Mutating a nanobody against an IPExxxVDY family protein

The target is an IPExxxVDY family protein from Bacteroidota.

Target sequence, possibly a single domain: MSNTIKMNLPESFDFTLIAIITSEPIYRLGWLLNQSLKIDLKEDRPLQIYHAKRKIVQEFDHFRQLGTHDQPEVNLIQNRSLNGHFTEEQKQVDFWLKFEPRKEGASTLVEKIKSIQNISLAFEANPGSLKSKDRFIFSLGEEV

Starting nanobody binder, numbered sequentially along the chain: EVQLVESGGGLVQAGGSLRLSCVASGITLSDDVGAWYRQPPGNERDWVATIFEDYTNYADSVKGRFTVSRDNAKNTLYLQMNSLEPEDTATYYCWDKDHKIWGQGTLVTVSS

Folding the sequences together gives this model.
């Protein structure tokens, strides 16, 4: 068996992750992001995550731009649900914005988002530093 | 008891500087999203600045002139206000998002 030190973290997470703090509801935030970033987020089914330890399904409101050869996959995820947070280690975050594949110039993207009216804070997060990092890895046809 | 207490307001001439303090008791600010708001006379309370950990953001009208910071050892949130203008005249409030509490406010008056 070969040594699998693929530099386990170079799990270069092939997405950009941005935290957003705002009082806006998800449908208003989605619209604001579409205008500022020239993207096309649309409401999608809530993300369903099985919490094995608690034996419950958590549901998180979710807007999505479907990725194609000509545009990135974009997911806007509400961090709070009725029975927990998408990231319990970052409860203060209201929404996660994920771009796939990883976006060049994430700092410019963050500055654009910070300039949107009613967004109190935005910053790029390192997915590797989050205990909940695996929740951000979506499979085609699976949303859990 | 959970409490936020602002201080440092006062009368200052245009172009001057003030530093506001917000001391928290009963909660630990370092884990929370903190913010400053202001209410000009006869107007609504407007957002000024937000801090979480080392991340900050500012309203356009104060960007470059105001700096929000936090001293975790003193459990205190600060707002450094430079190049003050008469339009900055307001009662300034400290806000903790996570506990949803306001301070009592401190009045800043900027005279021309």
């Amino acid at each position: 068996m070969s040594n699998t030190i693929k530099m386990n973290l170079p799990e270069s997470f092939d997405f950009t992750l941005i935290a957003i703090i705002t009082s806006e509801p998800i449908y208003r935030l989605g619209w604001l992001l579409n205008q500022s970033l020239k993207i096309d987020l649309k409401e999608d089914r809530p993300l369903q995550i099985y919490h094995a330890k608690r034996k419950i399904v958590q549901e998180f409101d979710h807007f999505r731009q479907l990725g194609t050869h000509d545009q990135p996959e974009v997911n806007l995820i509400q961090n709070r649900s009725l029975n927990g947070h998408f990231t319990e280690e970052q409860k203060q975050v209201d929404f996660w914005l994920k771009f796939e594949p990883r976006k060049e110039g994430a700092s410019t993207l963050v500055e654009k988002i910070k300039s949107i009216q009613n967004i109190s804070l935005a910053f790029e997060a390192n997915p590797g530093s989050l205990k909940s990092k695996d929740r951000f890895i979506f499979s085609l046809g699976e949303e859990v | 008891e959970v409490q936020l207490v602002e201080s440092g307001g006062g009368l200052v001439q245009a172009g001057g500087s003030l530093r506001l303090s917000c001391v928290a008791s009963g909660i630990t600010l370092s884990d929370d999203v903190g913010a400053w708001y202001r209410q000009p006379p006869g107007n609504e309370r407007d957002w000024v600045a937000t801090i979480f950990e080392d991340y900050t953001n500012y309203a356009d009208s104060v960007k470059g002139r105001f700096t929000v910071s936090r001293d975790n050892a003193k459990n205190t949130l600060y707002l450094q206000m430079n190049s003050l203008e008469p339009e900055d005249t307001a009662t300034y409030y400290c806000w903790d998002k996570d506990h949803k509490i306001w301070g009592q406010g401190t009045l800043v008056t900027v005279s021309s």

Every structure and outcome described here is a computed prediction, not an experimental result.

1. Carrying p.Val33Thr in CDR1 and p.Asp98Glu in CDR3, the binder is predicted to attach to the target less firmly. In the starting design, which serves as the reference, Val33 rests against target Ile21 and Gln92, while Asp98 only grazes Gln92. Threonine keeps the shape of valine but trades a methyl group for a hydroxyl, which may suit the nonpolar Ile21 poorly. The candidate has no reliable placement on the target, however, and the two mutations cannot be judged separately. Neither is kept.

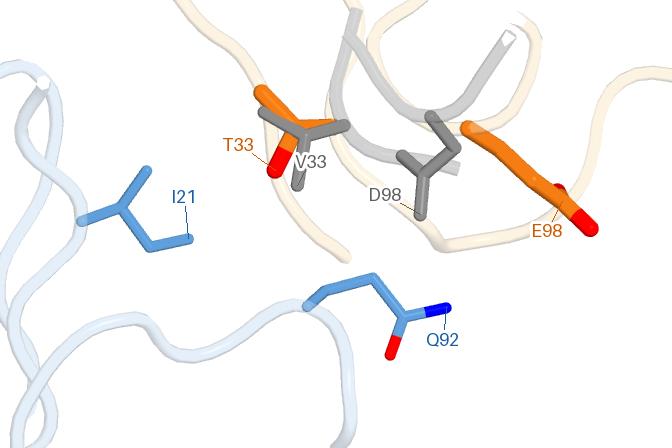
Mutations p.Val33Thr and p.Asp98Glu are laid onto the reference pose near target Ile21 and Gln92, with old side chains gray, new ones orange and target residues blue. Dashes in these pictures mark polar contacts in a single prediction; a bond that most other predictions lack is treated as absent in the text.

2. With p.Asp31Glu and p.Val33Thr, both in CDR1, modelled binding drops sharply. Binder Asp31 hydrogen-bonds to target Gln92 through its backbone, which glutamate could in principle do too, but no dependable pose emerges to show it. Thr33 again puts a polar group where valine meets target Ile21. The loss exceeds that of candidate 1, so the accompanying mutation appears to matter as well. The reference stands.

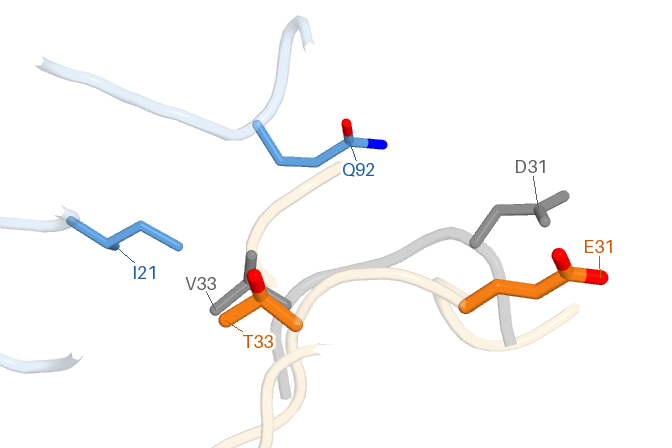
Mutations p.Asp31Glu and p.Val33Thr are overlaid on the reference pose beside target Ile21 and Gln92.

3. After p.Val33Ser and p.Asp98Leu, predicted binding is far worse than that of the reference. Serine is smaller and more polar than valine and would offer target Ile21 and Gln92 less surface. Leucine removes a charge from a binder position that hardly reaches the target. Lost packing at position 33 is a plausible cause, but the complex is too uncertain to confirm it, and both mutations are dropped.

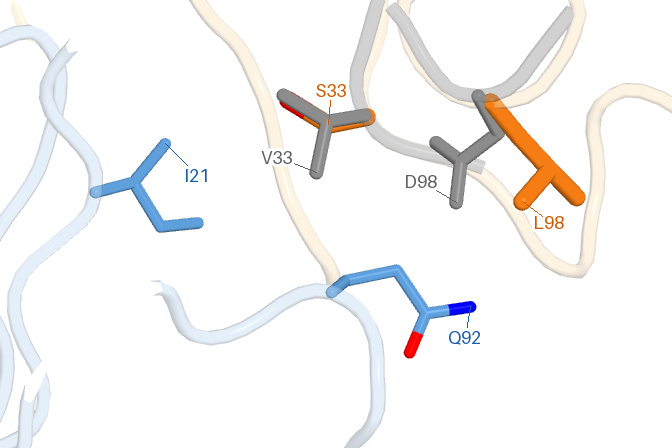
Mutations p.Val33Ser and p.Asp98Leu are superimposed on the reference pose with target Ile21 and Gln92.

4. Bearing p.Asn57Trp alone, in CDR2, the binder is expected to hold the target much less firmly. Its Asn57 hydrogen-bonds to the backbone of target Lys114, Ile119 and Ser120, and packs against Lys114, Ser120 and Leu121. A small amide can both donate and accept hydrogen bonds, which suits exposed backbone between a helix and a strand. The bulky indole probably cannot fit or reproduce this network, and the candidate finds no convincing pose. Asn57 stays.

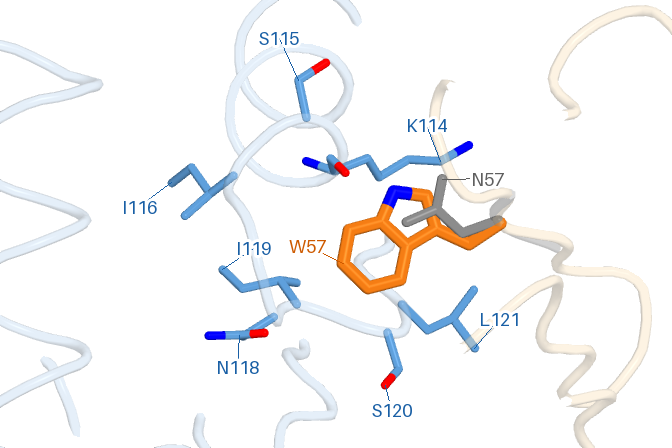
Mutation p.Asn57Trp is laid onto the reference pose among target residues including Lys114, Ile119, Ser120 and Leu121.

5. When p.Val33Thr is paired with p.Thr50Lys in CDR2, computed binding falls steeply. Binder Thr50 lies against target Ser120, a small strand residue that framework Trp47 also touches. A long, charged lysine may be hard to accommodate there, and Thr33 again alters the surface facing target Ile21. With two mutations and no trustworthy pose, the cause remains open. The reference is unchanged.

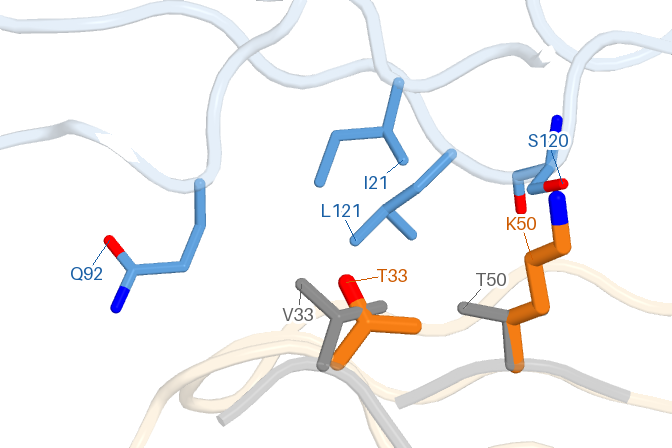
Mutations p.Val33Thr and p.Thr50Lys are overlaid on the reference pose near target Ile21, Gln92, Ser120 and Leu121.

6. Following p.Asn57Tyr and p.Asp98Ser, modelled binding is much weaker than that of the reference. The candidate cannot be placed with confidence. Like tryptophan, tyrosine puts a ring where the binder's amide bonds to the backbone of target Lys114, Ile119 and Ser120. The resemblance to candidate 4 suggests that this site disfavors aromatic bulk, although shortening the peripheral Asp98 may contribute. Neither mutation is retained.

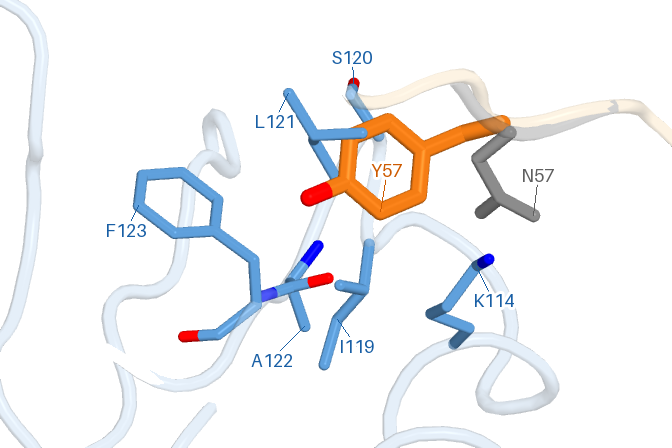
Mutation p.Asn57Tyr is superimposed on the reference pose beside target Lys114 and the stretch from Ile119 to Phe123.

7. Carrying p.Val33Tyr and, in CDR2, p.Tyr55Phe, the binder is predicted to attach far less firmly. Its Tyr55 lies against target Leu121 and Phe123, and phenylalanine keeps the ring while giving up the hydroxyl. Tyrosine at position 33 is the larger change and could crowd target Ile21 and Gln92. No reliable pose is available to distinguish these effects, and the starting design remains the reference.

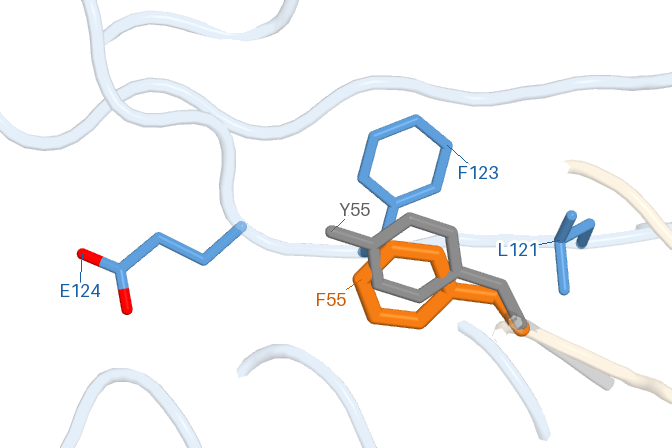
Mutation p.Tyr55Phe is shown with target Leu121, Phe123 and Glu124.

8. With p.Tyr55His alone, binding rises markedly, according to the model. Binder His55 packs against the same two target strand residues as tyrosine, Leu121 and Phe123, so the contacts do not explain the gain. Histidine is still a flat ring, but smaller and more polar, and it may settle more comfortably against this nonpolar pair. This candidate becomes the reference.

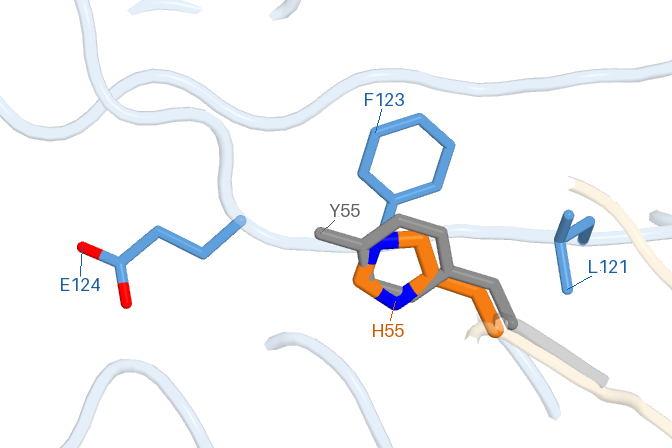
Mutation p.Tyr55His is shown beside target Leu121, Phe123 and Glu124.

9. After p.Asp31Asn and, in CDR2, p.Phe52Tyr, predicted binding is on par with that of the reference. Binder Asn31 keeps the hydrogen bond to target Gln92, as expected for a bond made by the main chain. Tyr52 preserves the packing of phenylalanine on target Gln92 and Phe123, reaches Ile21, and adds a hydrogen bond to Gln92. More contacts need not mean tighter binding, perhaps because a new hydrogen bond must repay the loss of bonds to water. The pair is not carried forward.

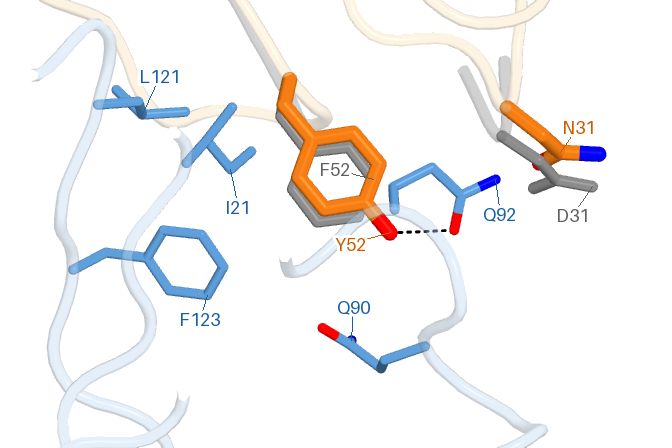
Mutations p.Asp31Asn and p.Phe52Tyr are shown with target Ile21, Gln90, Gln92, Leu121 and Phe123.

10. Bearing p.His55Pro and, in CDR3, p.Lys97Tyr, the binder is expected to attach much more loosely. Its Lys97 packs against target Ile21 and forms a salt bridge with Asp94, which neutral tyrosine cannot do. Proline removes the aromatic ring facing target Leu121 and Phe123 and constrains the CDR2 backbone. Either change could account for the lack of a convincing pose, and both are discarded.

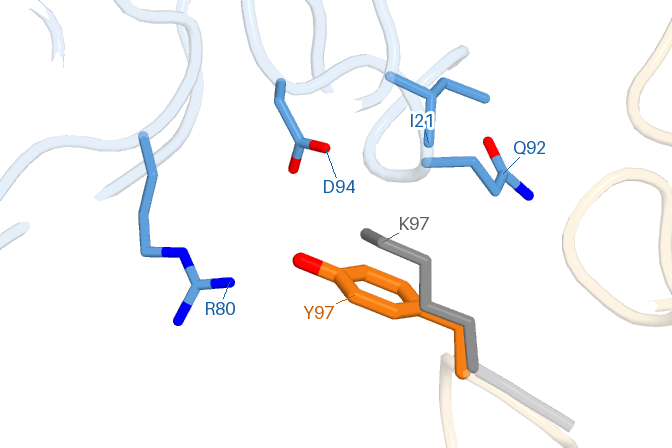
Mutation p.Lys97Tyr is laid onto the reference pose near target Ile21, Arg80, Gln92 and Asp94.

11. With p.Thr50Gln and p.Asp98Ser, computed binding drops heavily. The placement on the target is again uncertain. Glutamine, like the lysine of candidate 5, is longer than the binder threonine that meets target Ser120, which hints that space is limited there. Both candidates carry a second mutation, here at the edge of the interface near target Gln92, so the inference is tentative. The reference stands.

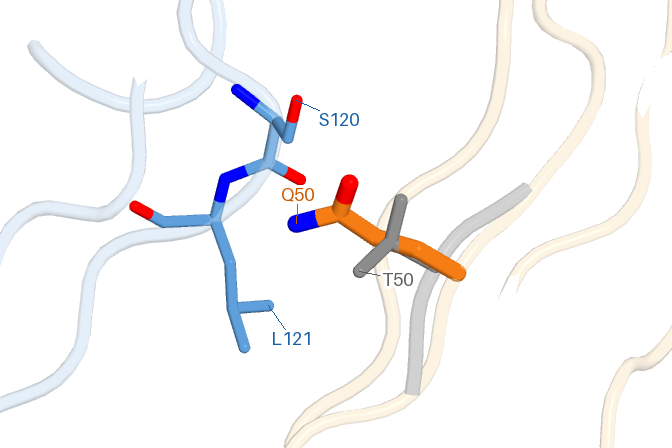
Mutation p.Thr50Gln is overlaid on the reference pose beside target Ser120 and Leu121.

12. Following p.Asp31Asn and p.Lys97Arg, modelled binding is better than that of the reference. Binder Asn31 again keeps its backbone bond to target Gln92. Arg97 retains the salt bridge with target Asp94 and exchanges the packing on Ile21 for a hydrogen bond to the backbone of Gln92. A guanidinium group has several donors and can serve both partners at once, which may underlie the gain, though arginine is not tested alone. Both mutations enter the reference.

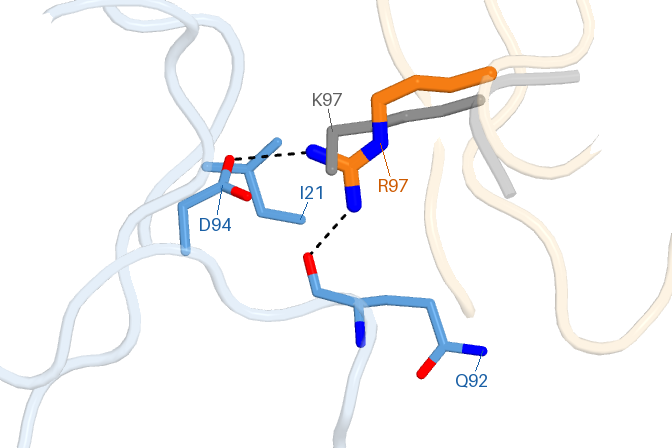
Mutation p.Lys97Arg is shown with target Ile21, Gln92 and Asp94.

13. Carrying p.Gly34Leu in CDR1 and p.Glu53Gln in CDR2, the binder is predicted to attach more firmly. Neither glycine nor leucine at position 34 makes a lasting contact with the target. Binder Glu53 hydrogen-bonds to Gln90 in a target loop, whereas Gln53 merely brushes it, so the contacts do not account for the improvement. Leucine might steady the binder's own fold, or removing a negative charge might help. The two mutations join the reference together.

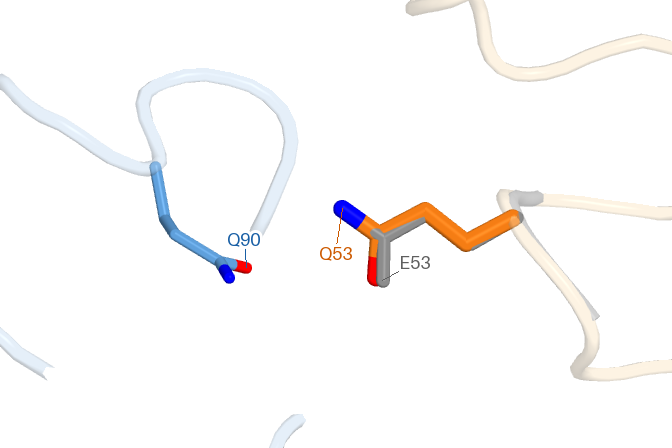
Mutation p.Glu53Gln is shown next to target Gln90.

14. With p.Asn57Gln alone, binding declines, according to the model. The longer amide keeps its packing and its bonds to the backbone of target Lys114 and Ile119, but bonds to Ala122 in place of Ser120. Elsewhere on the binder, Thr50 gains a hydrogen bond to the backbone of target Ser120 and Phe52 gains contact with Leu121, while Thr56 loses its backbone bond to Lys114. One extra methylene appears to shift CDR2 into a less favorable fit. The loss is milder than with the aromatic residues, but Asn57 is retained.

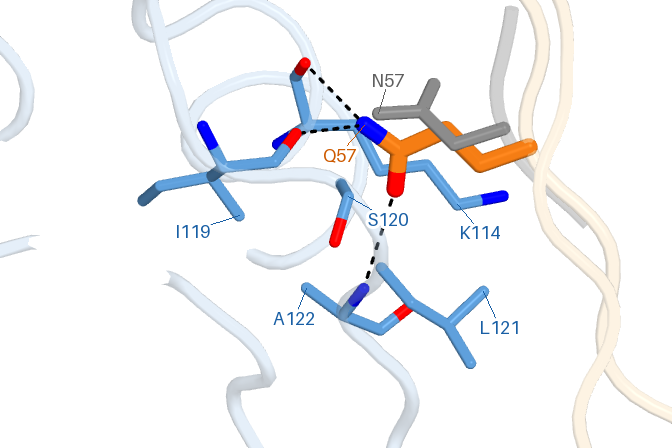
Mutation p.Asn57Gln is shown with target Lys114, Ile119, Ser120, Leu121 and Ala122.

15. After p.Thr56Asp in CDR2 and p.Arg97Tyr, predicted binding is far worse than that of the reference. Binder Asp56 preserves the backbone bond to target Lys114. Tyr97 hydrogen-bonds to target Ser120, but the salt bridge with Asp94 and the bond to the Gln92 backbone are gone, and binder Phe52 loses a contact that it makes with Ile21 in the reference. Together with candidate 10, this suggests that position 97 needs its positive charge, although neither candidate isolates the tyrosine. Both mutations are dropped.

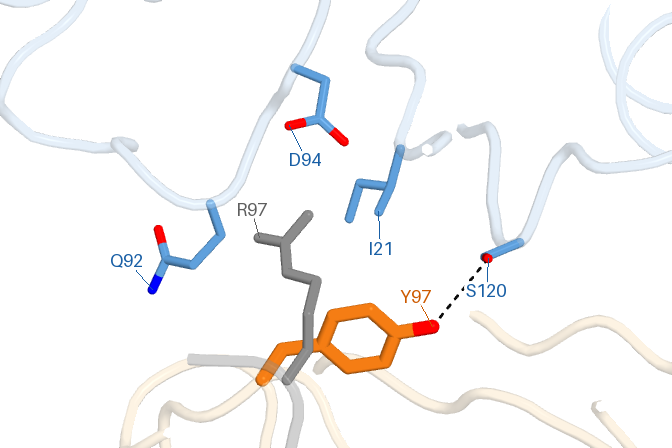
Mutation p.Arg97Tyr is shown with target Ile21, Gln92, Asp94 and Ser120.

The best design overall is candidate 13, which combines p.Asp31Asn, p.Gly34Leu, p.Glu53Gln, p.Tyr55His and p.Lys97Arg. Its interface is modelled with confidence, and it is predicted to bind far better than the starting design.

Final sequence: EVQLVESGGGLVQAGGSLRLSCVASGITLSNDVLAWYRQPPGNERDWVATIFQDHTNYADSVKGRFTVSRDNAKNTLYLQMNSLEPEDTATYYCWDRDHKIWGQGTLVTVSS

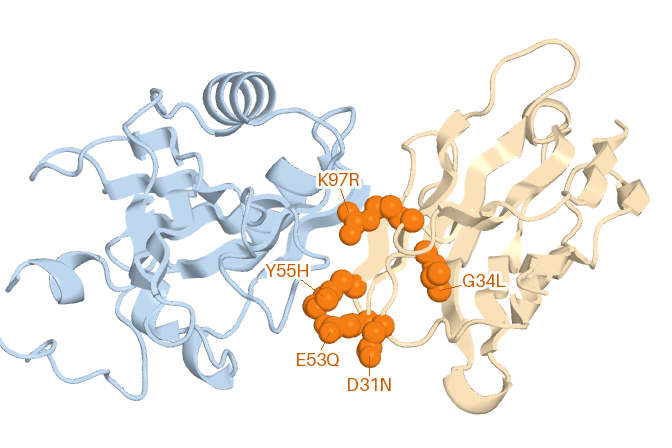
The whole final complex is shown with the target pale blue, the binder pale orange and the side chains that differ from the start as orange spheres.

Against this target, the predictions favor a binder that reaches exposed backbone with well-sized polar groups and covers the neighboring strands with compact or flat side chains. Binder position 57 does best with asparagine, bonded to the backbone of target Lys114, Ile119 and Ser120. Position 55 favors histidine against target Leu121 and Phe123, the only gain traced to a single mutation. Position 97 appears to need a positive charge for target Asp94, with arginine also reaching the Gln92 backbone.

Around these, the favored design has a small nonpolar Val33 against target Ile21 and Gln92, an aromatic Phe52 spanning Ile21, Gln92 and Phe123, and a short Thr50 beside Trp47 over Ser120. Binder positions 31 and 56 contribute through their main chains, and Leu34 and Gln53 help as a pair for reasons the contacts leave unclear. The predictions argue most directly against longer or aromatic residues at binder position 57. On weaker evidence from paired mutations, they also discourage polar or bulky residues at 33, long side chains at 50, proline at 55 and loss of the charge at 97.